The target is a 6-pyruvoyl tetrahydropterin synthase family protein from Betaproteobacteria. Its binding site combines short helices, adjoining loops and nearby strand residues.

Target sequence: MFETSTAGSRRDASGFTIWKELRFEAACPFDDAGRYTGHSYLTRLYLHGSQLDVHAGWLRDFAEVKAIFKPIYQQLDHYALDCISDLSTYDNGSLAAWLVGQLNDTLPELRAVEVFESEQRGAAAYVQRSCDVHC

Starting nanobody sequence: QVQLVESGGGLVQAGGTLKLSCAASGSLRNINAMAWYRQAPGKQRELVASIFSNGITDYADSVKGRFTISKDNAENTLYLRMNSLKPEDTAVYYCKAIERYYDDRYGYWGQGTQVTVSS

Structure prediction before any mutation:
């Protein structure tokens, strides 16, 4: 019979992680006088799959990942982050978490999103999958 | 400068419908986005819905499926159609516009219109 790790199901330990970087520029509110600051962002999408996915050729076509990201890009690039209702703060962690929420249904391979404004500072948000049980 | 005037607020019973309007006038070039916010007494102002110059819309989870934001470019008027209103929707509703001029952004606010939803 099957074993489960909510009582104990096993995580598949084999596999690969690949990543795709996507850039955009957006504005954040600066002061009460209605001014904004501009920011350049690097986002990194981490996709994970098993050894079987690798044998089938790869996890996901990067052209398809870019196409899935395009409507999100069109909401972000050259727009203001305070027009996004699910963002209560505009730090990199909040943006990363929002991106996970936007992508999770269309990118089942997604495991994490990182957001950087510089090489020295970034934040990550992680996707929790039903087959990845950690007690 | 951009001037924003809201209208269409009022008292309505729970389950009812209202349509808010925001007339925009003045220097209307380069409106990057417009939005509706609301502020209940003693609470912080919160984003309800936004519409971007490329036509993309965004909604707070609390209003998804009930509220519809739209813009009439010929009339320079922003709308919020509010269906299935709840007492929790009671607030002053504010229109906001974000003007883009090169790399600069400026936000403009209306004076607000009261919406009251009775139980």
């Amino acid at each position: 019979m099957f074993e489960t790790s909510t009582a104990g199901s096993r995580r598949d330990a084999s596999g690969f992680t690949i990543w795709k970087e996507l850039r955009f520029e957006a504005a954040c509110p600066f002061d009460d006088a209605g001014r904004y600051t501009g920011h350049s962002y690097l986002t990194r999408l981490y996709l994970h799959g098993s050894q079987l996915d690798v044998h089938a050729g790869w996890l996901r076509d990067f052209a398809e990942v870019k196409a899935i990201f395009k409507p999100i890009y069109q909401q972000l690039d050259h727009y203001a982050l305070d027009c996004i209702s699910d963002l209560s703060t505009y730090d990199n962690g909040s943006l990363a978490a929002w991106l996970v929420g936007q992508l999770n249904d269309t990118l089942p391979e997604l495991r994490a999103v990182e957001v950087f404004e510089s090489e020295q500072r970034g934040a990550a948000a992680y996707v929790q999958r039903s087959c990845d049980v950690h007690c | 400068q951009v001037q924003l005037v809201e209208s269409g607020g009022g008292l309505v019973q729970a389950g009812g419908t209202l349509k808010l309007s925001c007339a925009a006038s003045g220097s209307l070039r380069n409106i990057n986005a417009m939005a509706w916010y609301r502020q209940a007494p003693g609470k912080q102002r919160e984003l309800v819905a936004s519409i971007f110059s490329n036509g993309i819309t965004d909604y707070a989870d609390s209003v998804k499926g009930r509220f519809t934001i739209s813009k009439d470019n010929a009339e320079n008027t922003l709308y919020l159609r509010m269906n299935s209103l709840k007492p929790e929707d009671t607030a002053v509703y504010y229109c906001k516009a974000i003007e883009r001029y090169y790399d600069d952004r400026y936000g403009y606010w209306g004076q607000g219109t009261q919406v009251t939803v009775s139980s």

All structures and binding effects described here are inferred by computation, not measured. Numbering runs sequentially along each chain, without an antibody scheme.

At the start, the binder's CDR2 loop lies against the target stretch from Gln74 to Ser85, while CDR3 reaches target Gly34, Tyr36, His78 and their neighbours. Each trial applies a pair of binder edits to the current lead, the best design so far.

## Trial 1

Do p.Ser53Tyr and p.Tyr59Asp improve or worsen predicted binding?

Prediction: They worsen it greatly, and the starting design remains the current lead. Binder Ser53 hydrogen-bonds to target Tyr79, and the backbone of binder Tyr59 bonds to target Ser85. The variant cannot be placed reliably, so its contacts are unknown. Tyrosine may be too bulky to replace the small serine.

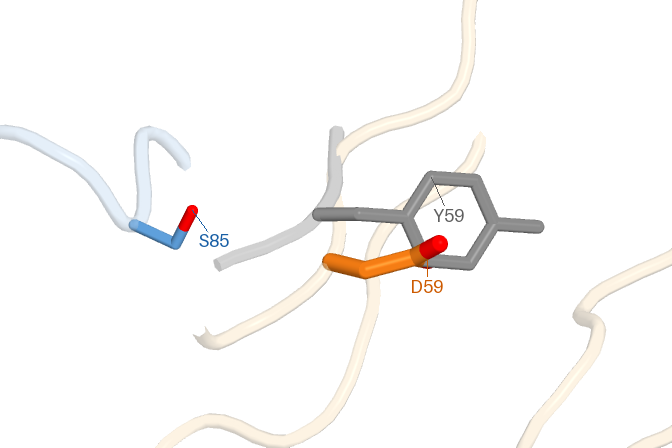
The p.Tyr59Asp edit, with the old side chain in gray, the new one in orange and target Ser85 in blue. Here and below, any dashes link polar atoms that lie close in one sampled model; the text goes by what most predictions agree on, which may be fewer bonds.

## Trial 2

If we make p.Asp58Met and p.Ile98Ala, do we lose predicted affinity?

Prediction: Yes, it falls sharply, and the pair is dropped. Binder Asp58 hydrogen-bonds to target Gln75 and Ser85, while binder Ile98 rests against target Tyr36. No dependable arrangement emerges for the variant. Methionine probably cannot supply those bonds, and alanine offers the ring less surface.

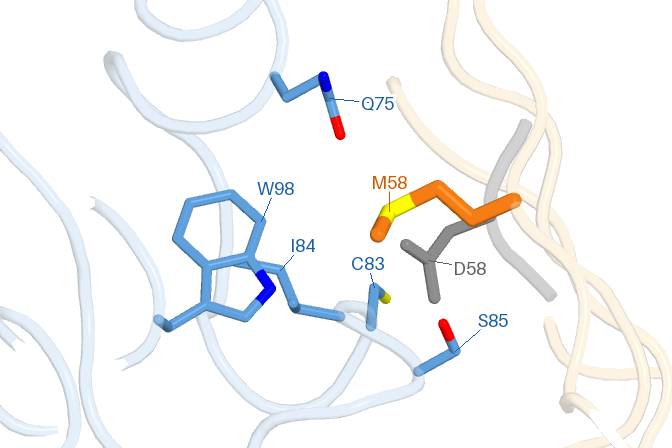
The p.Asp58Met edit with target Gln75, Cys83, Ile84, Ser85 and Trp98.

## Trial 3

Do p.Phe52Trp and p.Tyr106Gln raise, lower or preserve modelled binding?

Prediction: They lower it greatly, so neither is kept. Binder Phe52 nestles among target Gln75, Tyr79 and Cys83, and binder Tyr106 lies against target Arg35. The new contacts are uncertain, but tryptophan's double ring may overfill the space around position 52.

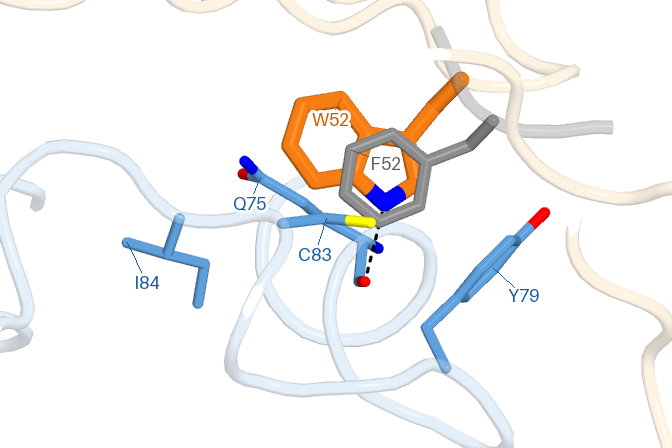
The p.Phe52Trp edit with target Gln75, Tyr79, Cys83 and Ile84.

## Trial 4

Can you tell whether p.Phe52Ser and p.Asp58Ser improve or worsen predicted binding?

Prediction: They worsen it severely and are discarded. The variant finds no convincing position on the target. Serine plausibly leaves a gap beside target Tyr79 at position 52, and may be too short at position 58 to link target Gln75 and Ser85.

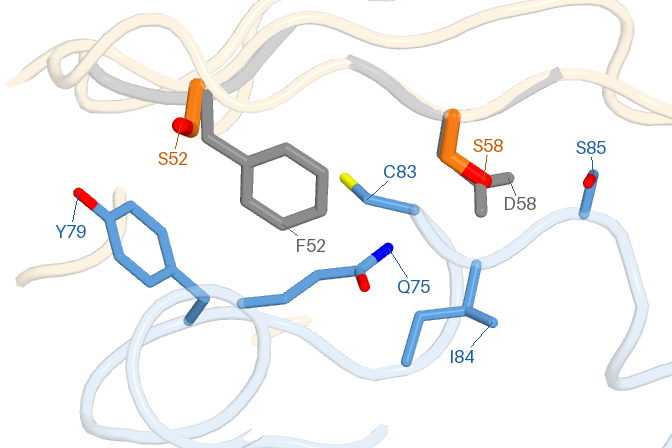
The p.Phe52Ser and p.Asp58Ser edits, overlaid on the earlier pose, with target Gln75, Tyr79, Cys83 and Ser85.

## Trial 5

If we make p.Asp58Gly and p.Gly107Phe, do we lose modelled affinity?

Prediction: Yes, it falls steeply, and the current lead stands. Binder Gly107 forms a backbone-to-backbone hydrogen bond with target Gly34, a close approach that a ring might disturb. Glycine at 58 also removes the carboxylate facing target Gln75 and Ser85. With the variant's placement unresolved, either could be responsible.

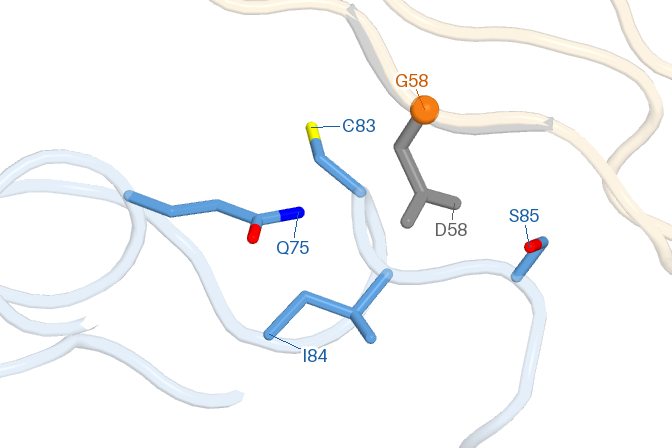
The p.Asp58Gly edit, overlaid on the earlier pose, with target Gln75, Cys83, Ile84 and Ser85.

## Trial 6

Do p.Phe52Gln and p.Arg100Lys raise, lower or preserve predicted binding?

Prediction: They lower it greatly and are not retained. Binder Phe52 touches target Gln75, Tyr79 and Cys83, and binder Arg100 leans on target His78, but neither replacement holds a lasting contact. Binder Asn54 also loses its bond to target Tyr79, and binder Arg105 its hold on target Tyr36 and His78. Polar glutamine may unsettle a hydrophobic contact that supports both loops.

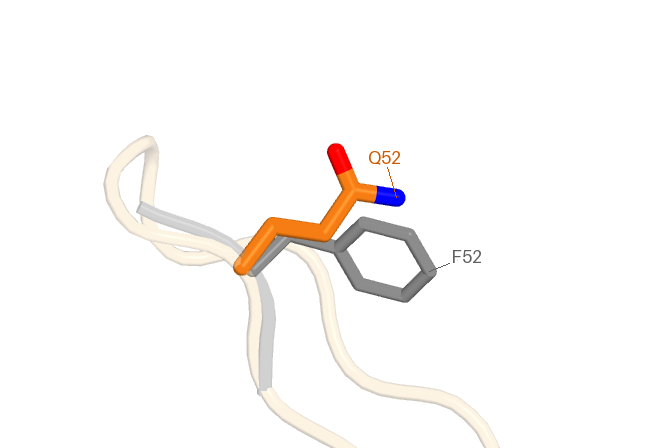
The p.Phe52Gln edit, with the old binder overlaid on the new pose and no target residue near enough to draw.

## Trial 7

Do p.Ser50Ile and p.Arg100Glu improve or worsen computed binding?

Prediction: They make it far worse, so both are dropped. Binder Ser50 hydrogen-bonds to the backbone of target Cys83, which an isoleucine side chain cannot do. Glutamate reverses the charge beside target His78. Either may hurt, but the variant yields no trustworthy geometry to check.

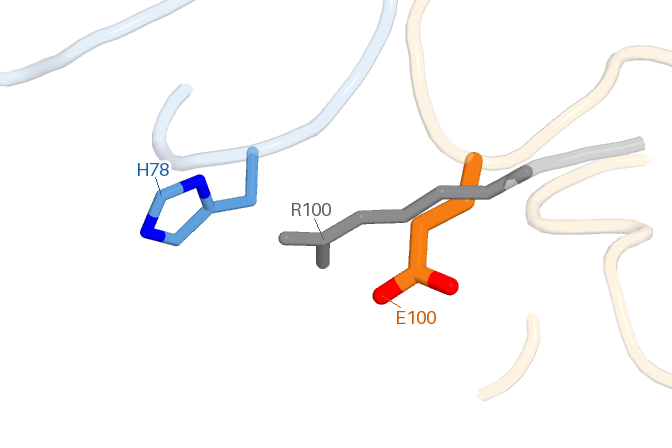
The p.Arg100Glu edit, overlaid on the earlier pose, with target His78.

## Trial 8

If we make p.Tyr59Arg and p.Ile98Glu, do we lose predicted affinity?

Prediction: Yes, by a wide margin, and the current lead is unchanged. Binder Tyr59 bonds to target Ser85 through its backbone, as arginine could in principle. Glutamate at 98 replaces hydrophobic contact with target Tyr36 by a charge that target Asp82 might repel. This is conjecture, since the variant has no clear docking position.

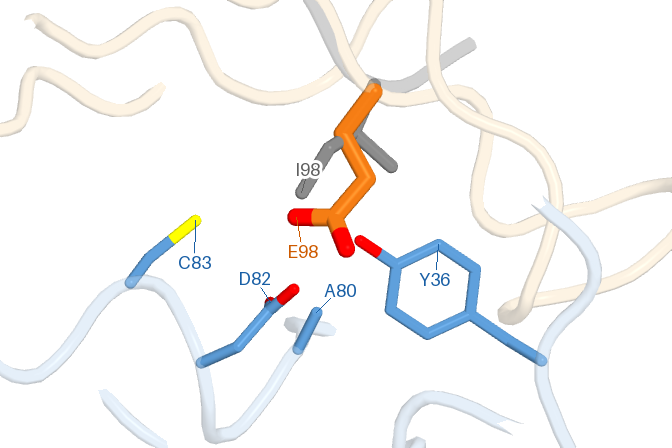
The p.Ile98Glu edit, overlaid on the earlier pose, with target Tyr36, Ala80, Asp82 and Cys83.

## Trial 9

Do p.Asp104Glu and p.Tyr106Arg raise, lower or preserve modelled binding?

Prediction: They raise it, and both enter the current lead. Binder position 106 trades contact with target Arg35 for contact with target Gly34 and a hydrogen bond to the backbone of target Ala33. Arginine's long, flexible hydrogen-bond donor may suit this stretch of backbone. Position 104 has no consistent target partner before or after, so contacts do not explain any share it has.

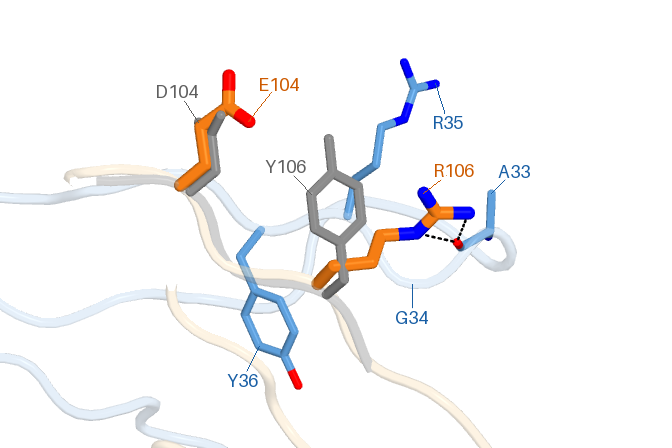
The p.Asp104Glu and p.Tyr106Arg edits with target Ala33, Gly34, Arg35 and Tyr36.

## Trial 10

Can you tell whether p.Asp58Tyr and p.Arg105Ser improve or worsen predicted binding?

Prediction: They worsen it greatly and are set aside. Binder Arg105 lies against target Ala27 and Tyr36 and bonds to the backbone of target His78. The variant's fit is undetermined, but serine probably lacks that reach, and tyrosine at 58 may crowd target Gln75 and Ser85.

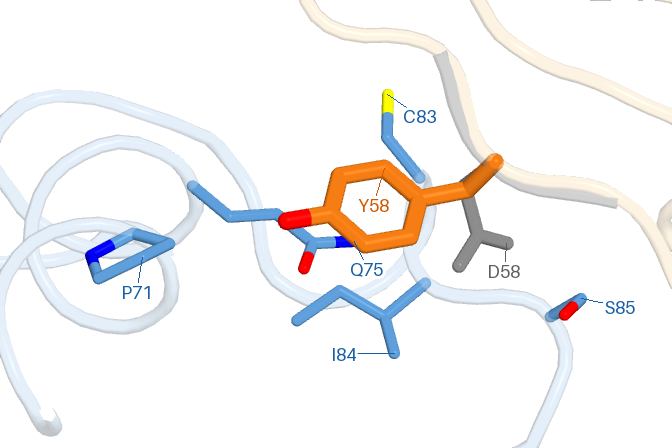
The p.Asp58Tyr edit, overlaid on the earlier pose, with target Pro71, Gln75, Ile84 and Ser85.

## Trial 11

If we make p.Phe52Leu and p.Arg105Tyr, do we lose computed affinity?

Prediction: No, we gain it, and this variant becomes the current lead. Binder Leu52 still meets target Gln75, Tyr79 and Cys83, so those contacts need no ring. Binder Tyr105 keeps arginine's contacts, adds packing against target His78 and Tyr79, and gains a bond to the latter's backbone. That richer fit plausibly explains the gain, though the edits are not separated. Binder Asp58 loses its packing against target Ser85 but still bonds to it.

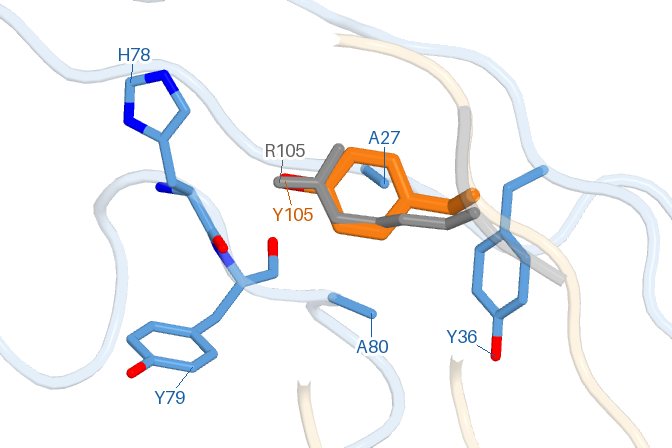
The p.Arg105Tyr edit with target Ala27, Tyr36, His78, Tyr79 and Ala80.

## Trial 12

Do p.Ser50Thr and p.Arg106Gln raise, lower or preserve predicted binding?

Prediction: They roughly preserve it, and the current lead stays. Threonine retains serine's hydroxyl and its bond to the backbone of target Cys83. Binder Arg106 by now only grazes target Gly34 and Tyr36, whereas glutamine bonds to the backbones of target Ala33 and Gly34. Any benefit may be offset as binder Asp58 loses contact with target Gln75 and Ile84.

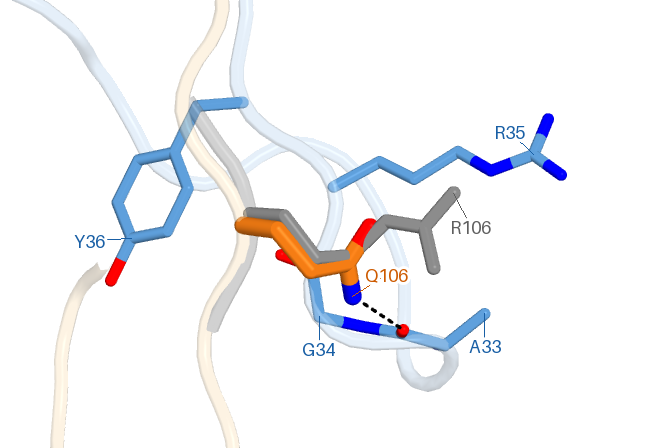
The p.Arg106Gln edit with target Ala33, Gly34, Arg35 and Tyr36.

## Trial 13

Do p.Ser53Pro and p.Ile98Pro improve or worsen modelled binding?

Prediction: They worsen it severely, and neither is kept. The edits remove the hydroxyl that bonds to target Tyr79 and the branched side chain against target Tyr36. No reliable complex results. Proline also restricts the backbone, which could distort both binder loops.

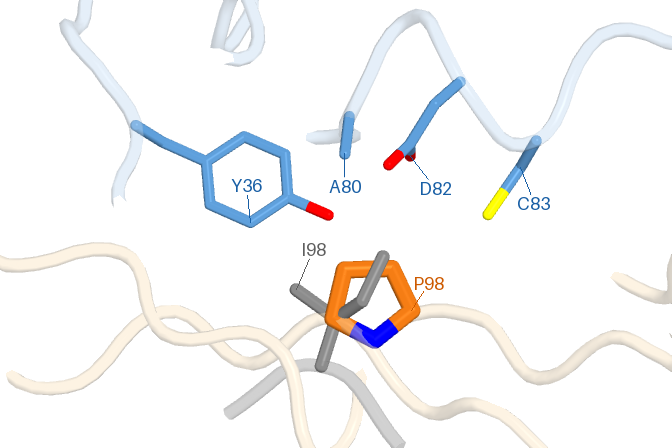
The p.Ile98Pro edit with target Tyr36, Ala80, Asp82 and Cys83.

## Trial 14

If we make p.Lys96Tyr and p.Arg100His, do we lose predicted affinity?

Prediction: No, it is about the same, and the pair is not adopted. Binder Tyr96 keeps lysine's hydrogen bond to target Tyr36 but not its salt bridge to target Asp82, while binder His100 still touches target His78. Binder Tyr37 and Leu47 lose contact with target Asp82 and Ile84, respectively. The contacts do not explain why these losses cost so little.

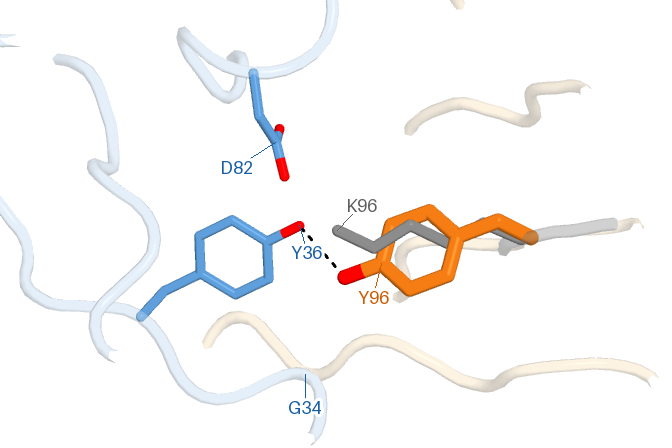
The p.Lys96Tyr edit with target Gly34, Tyr36 and Asp82.

## Trial 15

Do p.Asn32Asp and p.Gly107Ile raise, lower or preserve computed binding?

Prediction: They lower it and are dropped. Binder position 32 stays against target Tyr79 but loses its bond to the backbone of target His78, probably because aspartate lacks asparagine's donor group. Binder Ile107 touches target Gly34 and Tyr36 but loses glycine's backbone bond. Binder Ile98 also parts from target Tyr36, and binder Tyr105 from target His78. A bond gained between binder Ala60 and target Ser85 apparently does not compensate.

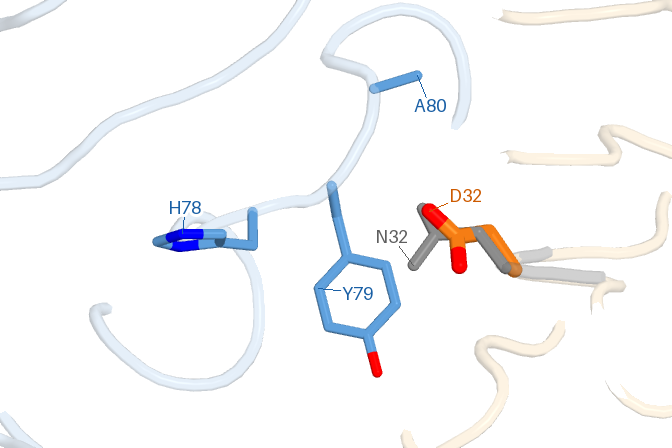
The p.Asn32Asp edit with target His78, Tyr79 and Ala80.

## Trial 16

Can you tell whether p.Leu52Phe and p.Asp58Lys improve or worsen predicted binding?

Prediction: They worsen it, so the current lead holds. Phenylalanine meets the same target residues as leucine. Binder Lys58 still bonds to target Gln75 but gives up aspartate's bonds to target Ser85 and contact with target Ile84, the likelier cost. Binder Asp103 also comes near target Glu25, a possible repulsion.

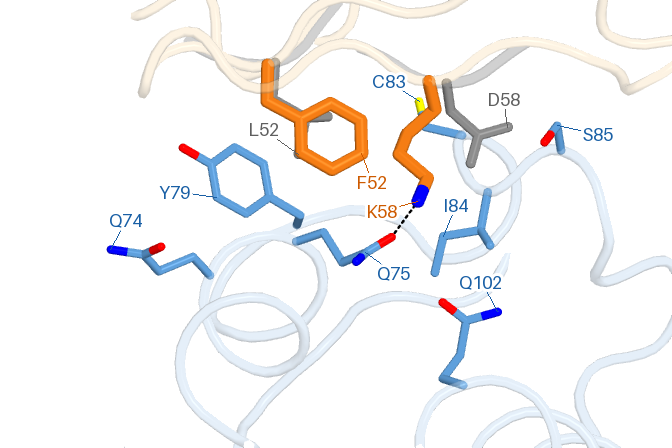
The p.Leu52Phe and p.Asp58Lys edits with target Gln75, Tyr79, Cys83, Ile84 and Ser85.

## Trial 17

If we make p.Asp58Lys and p.Tyr105Leu, do we lose modelled affinity?

Prediction: Yes, it falls, and both edits are discarded. Binder Lys58 again lets go of target Ile84 and Ser85. Binder Leu105 sits against target Ala27, Tyr36, Tyr79 and Ala80 but lacks tyrosine's bonds to the backbones of target His78 and Tyr79. Binder Leu52 also leaves target Cys83. Hydrophobic contact alone seems a poor substitute for the lost bonds.

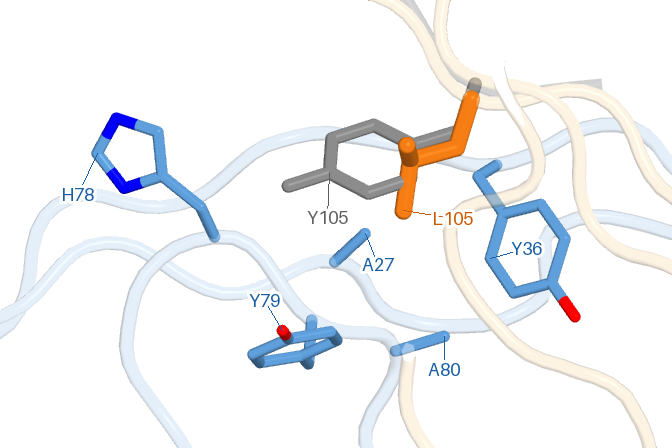
The p.Tyr105Leu edit with target Ala27, Tyr36, His78, Tyr79 and Ala80.

## Trial 18

Do p.Ile56Gly and p.Arg100Lys raise, lower or preserve predicted binding?

Prediction: They more or less preserve it, without displacing the current lead. Glycine gives up isoleucine's contact with target Gln74 and Gln75, suggesting that covering these polar residues adds little. Binder Lys100 rests on target His78 as arginine does, which hints that p.Phe52Gln drives the loss in trial 6.

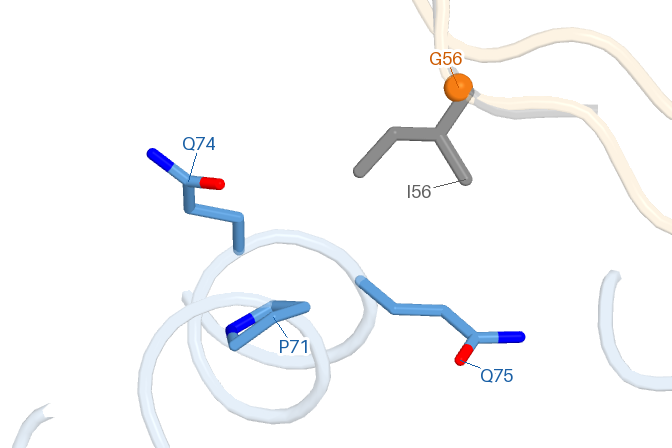
The p.Ile56Gly edit with target Pro71, Gln74 and Gln75.

## The final design

The best design comes from trial 11 and carries p.Phe52Leu, p.Asp104Glu, p.Arg105Tyr and p.Tyr106Arg. Its predicted binding is far better than the starting design's, and its interface is modelled with confidence.

Final sequence: QVQLVESGGGLVQAGGTLKLSCAASGSLRNINAMAWYRQAPGKQRELVASILSNGITDYADSVKGRFTISKDNAENTLYLRMNSLKPEDTAVYYCKAIERYYDEYRGYWGQGTQVTVSS

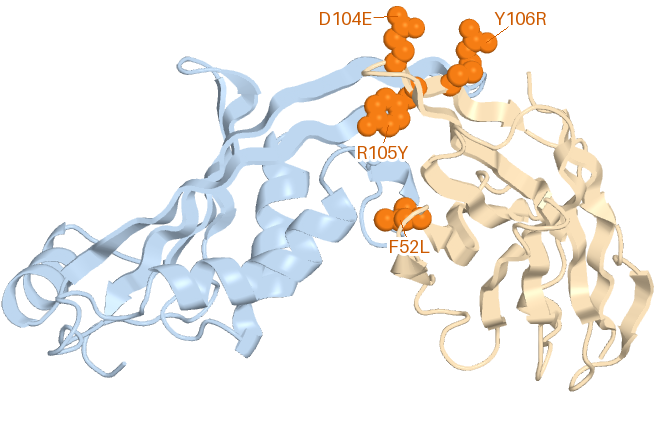
The whole final complex, with the target pale blue, the binder pale orange and the side chains that differ from the start as orange spheres.

## What this target wants

The predictions favor hydrophobic packing around target Tyr36, Tyr79 and Cys83, combined with hydrogen bonds to the target's backbone. Binder Tyr105 supplies both. Position 52 suits a medium-sized hydrophobic residue such as leucine, and position 98 suits isoleucine. Aspartate is favored at 58, where it links target Gln75 and Ser85, and every variant replacing it fares worse. Because edits come in pairs, these individual preferences remain inferences.

Around that core, the predictions favor small hydroxyl side chains at binder positions 50 and 53, asparagine at 32 and glycine at 107. Positions 56, 96 and 100 allow some variation, and 106 accepts arginine or glutamine. They argue against tryptophan, serine or glutamine at 52, alanine or glutamate at 98, proline at 53 or 98, acidic residues at 32 or 100, and bulky side chains at 50, 53 or 107.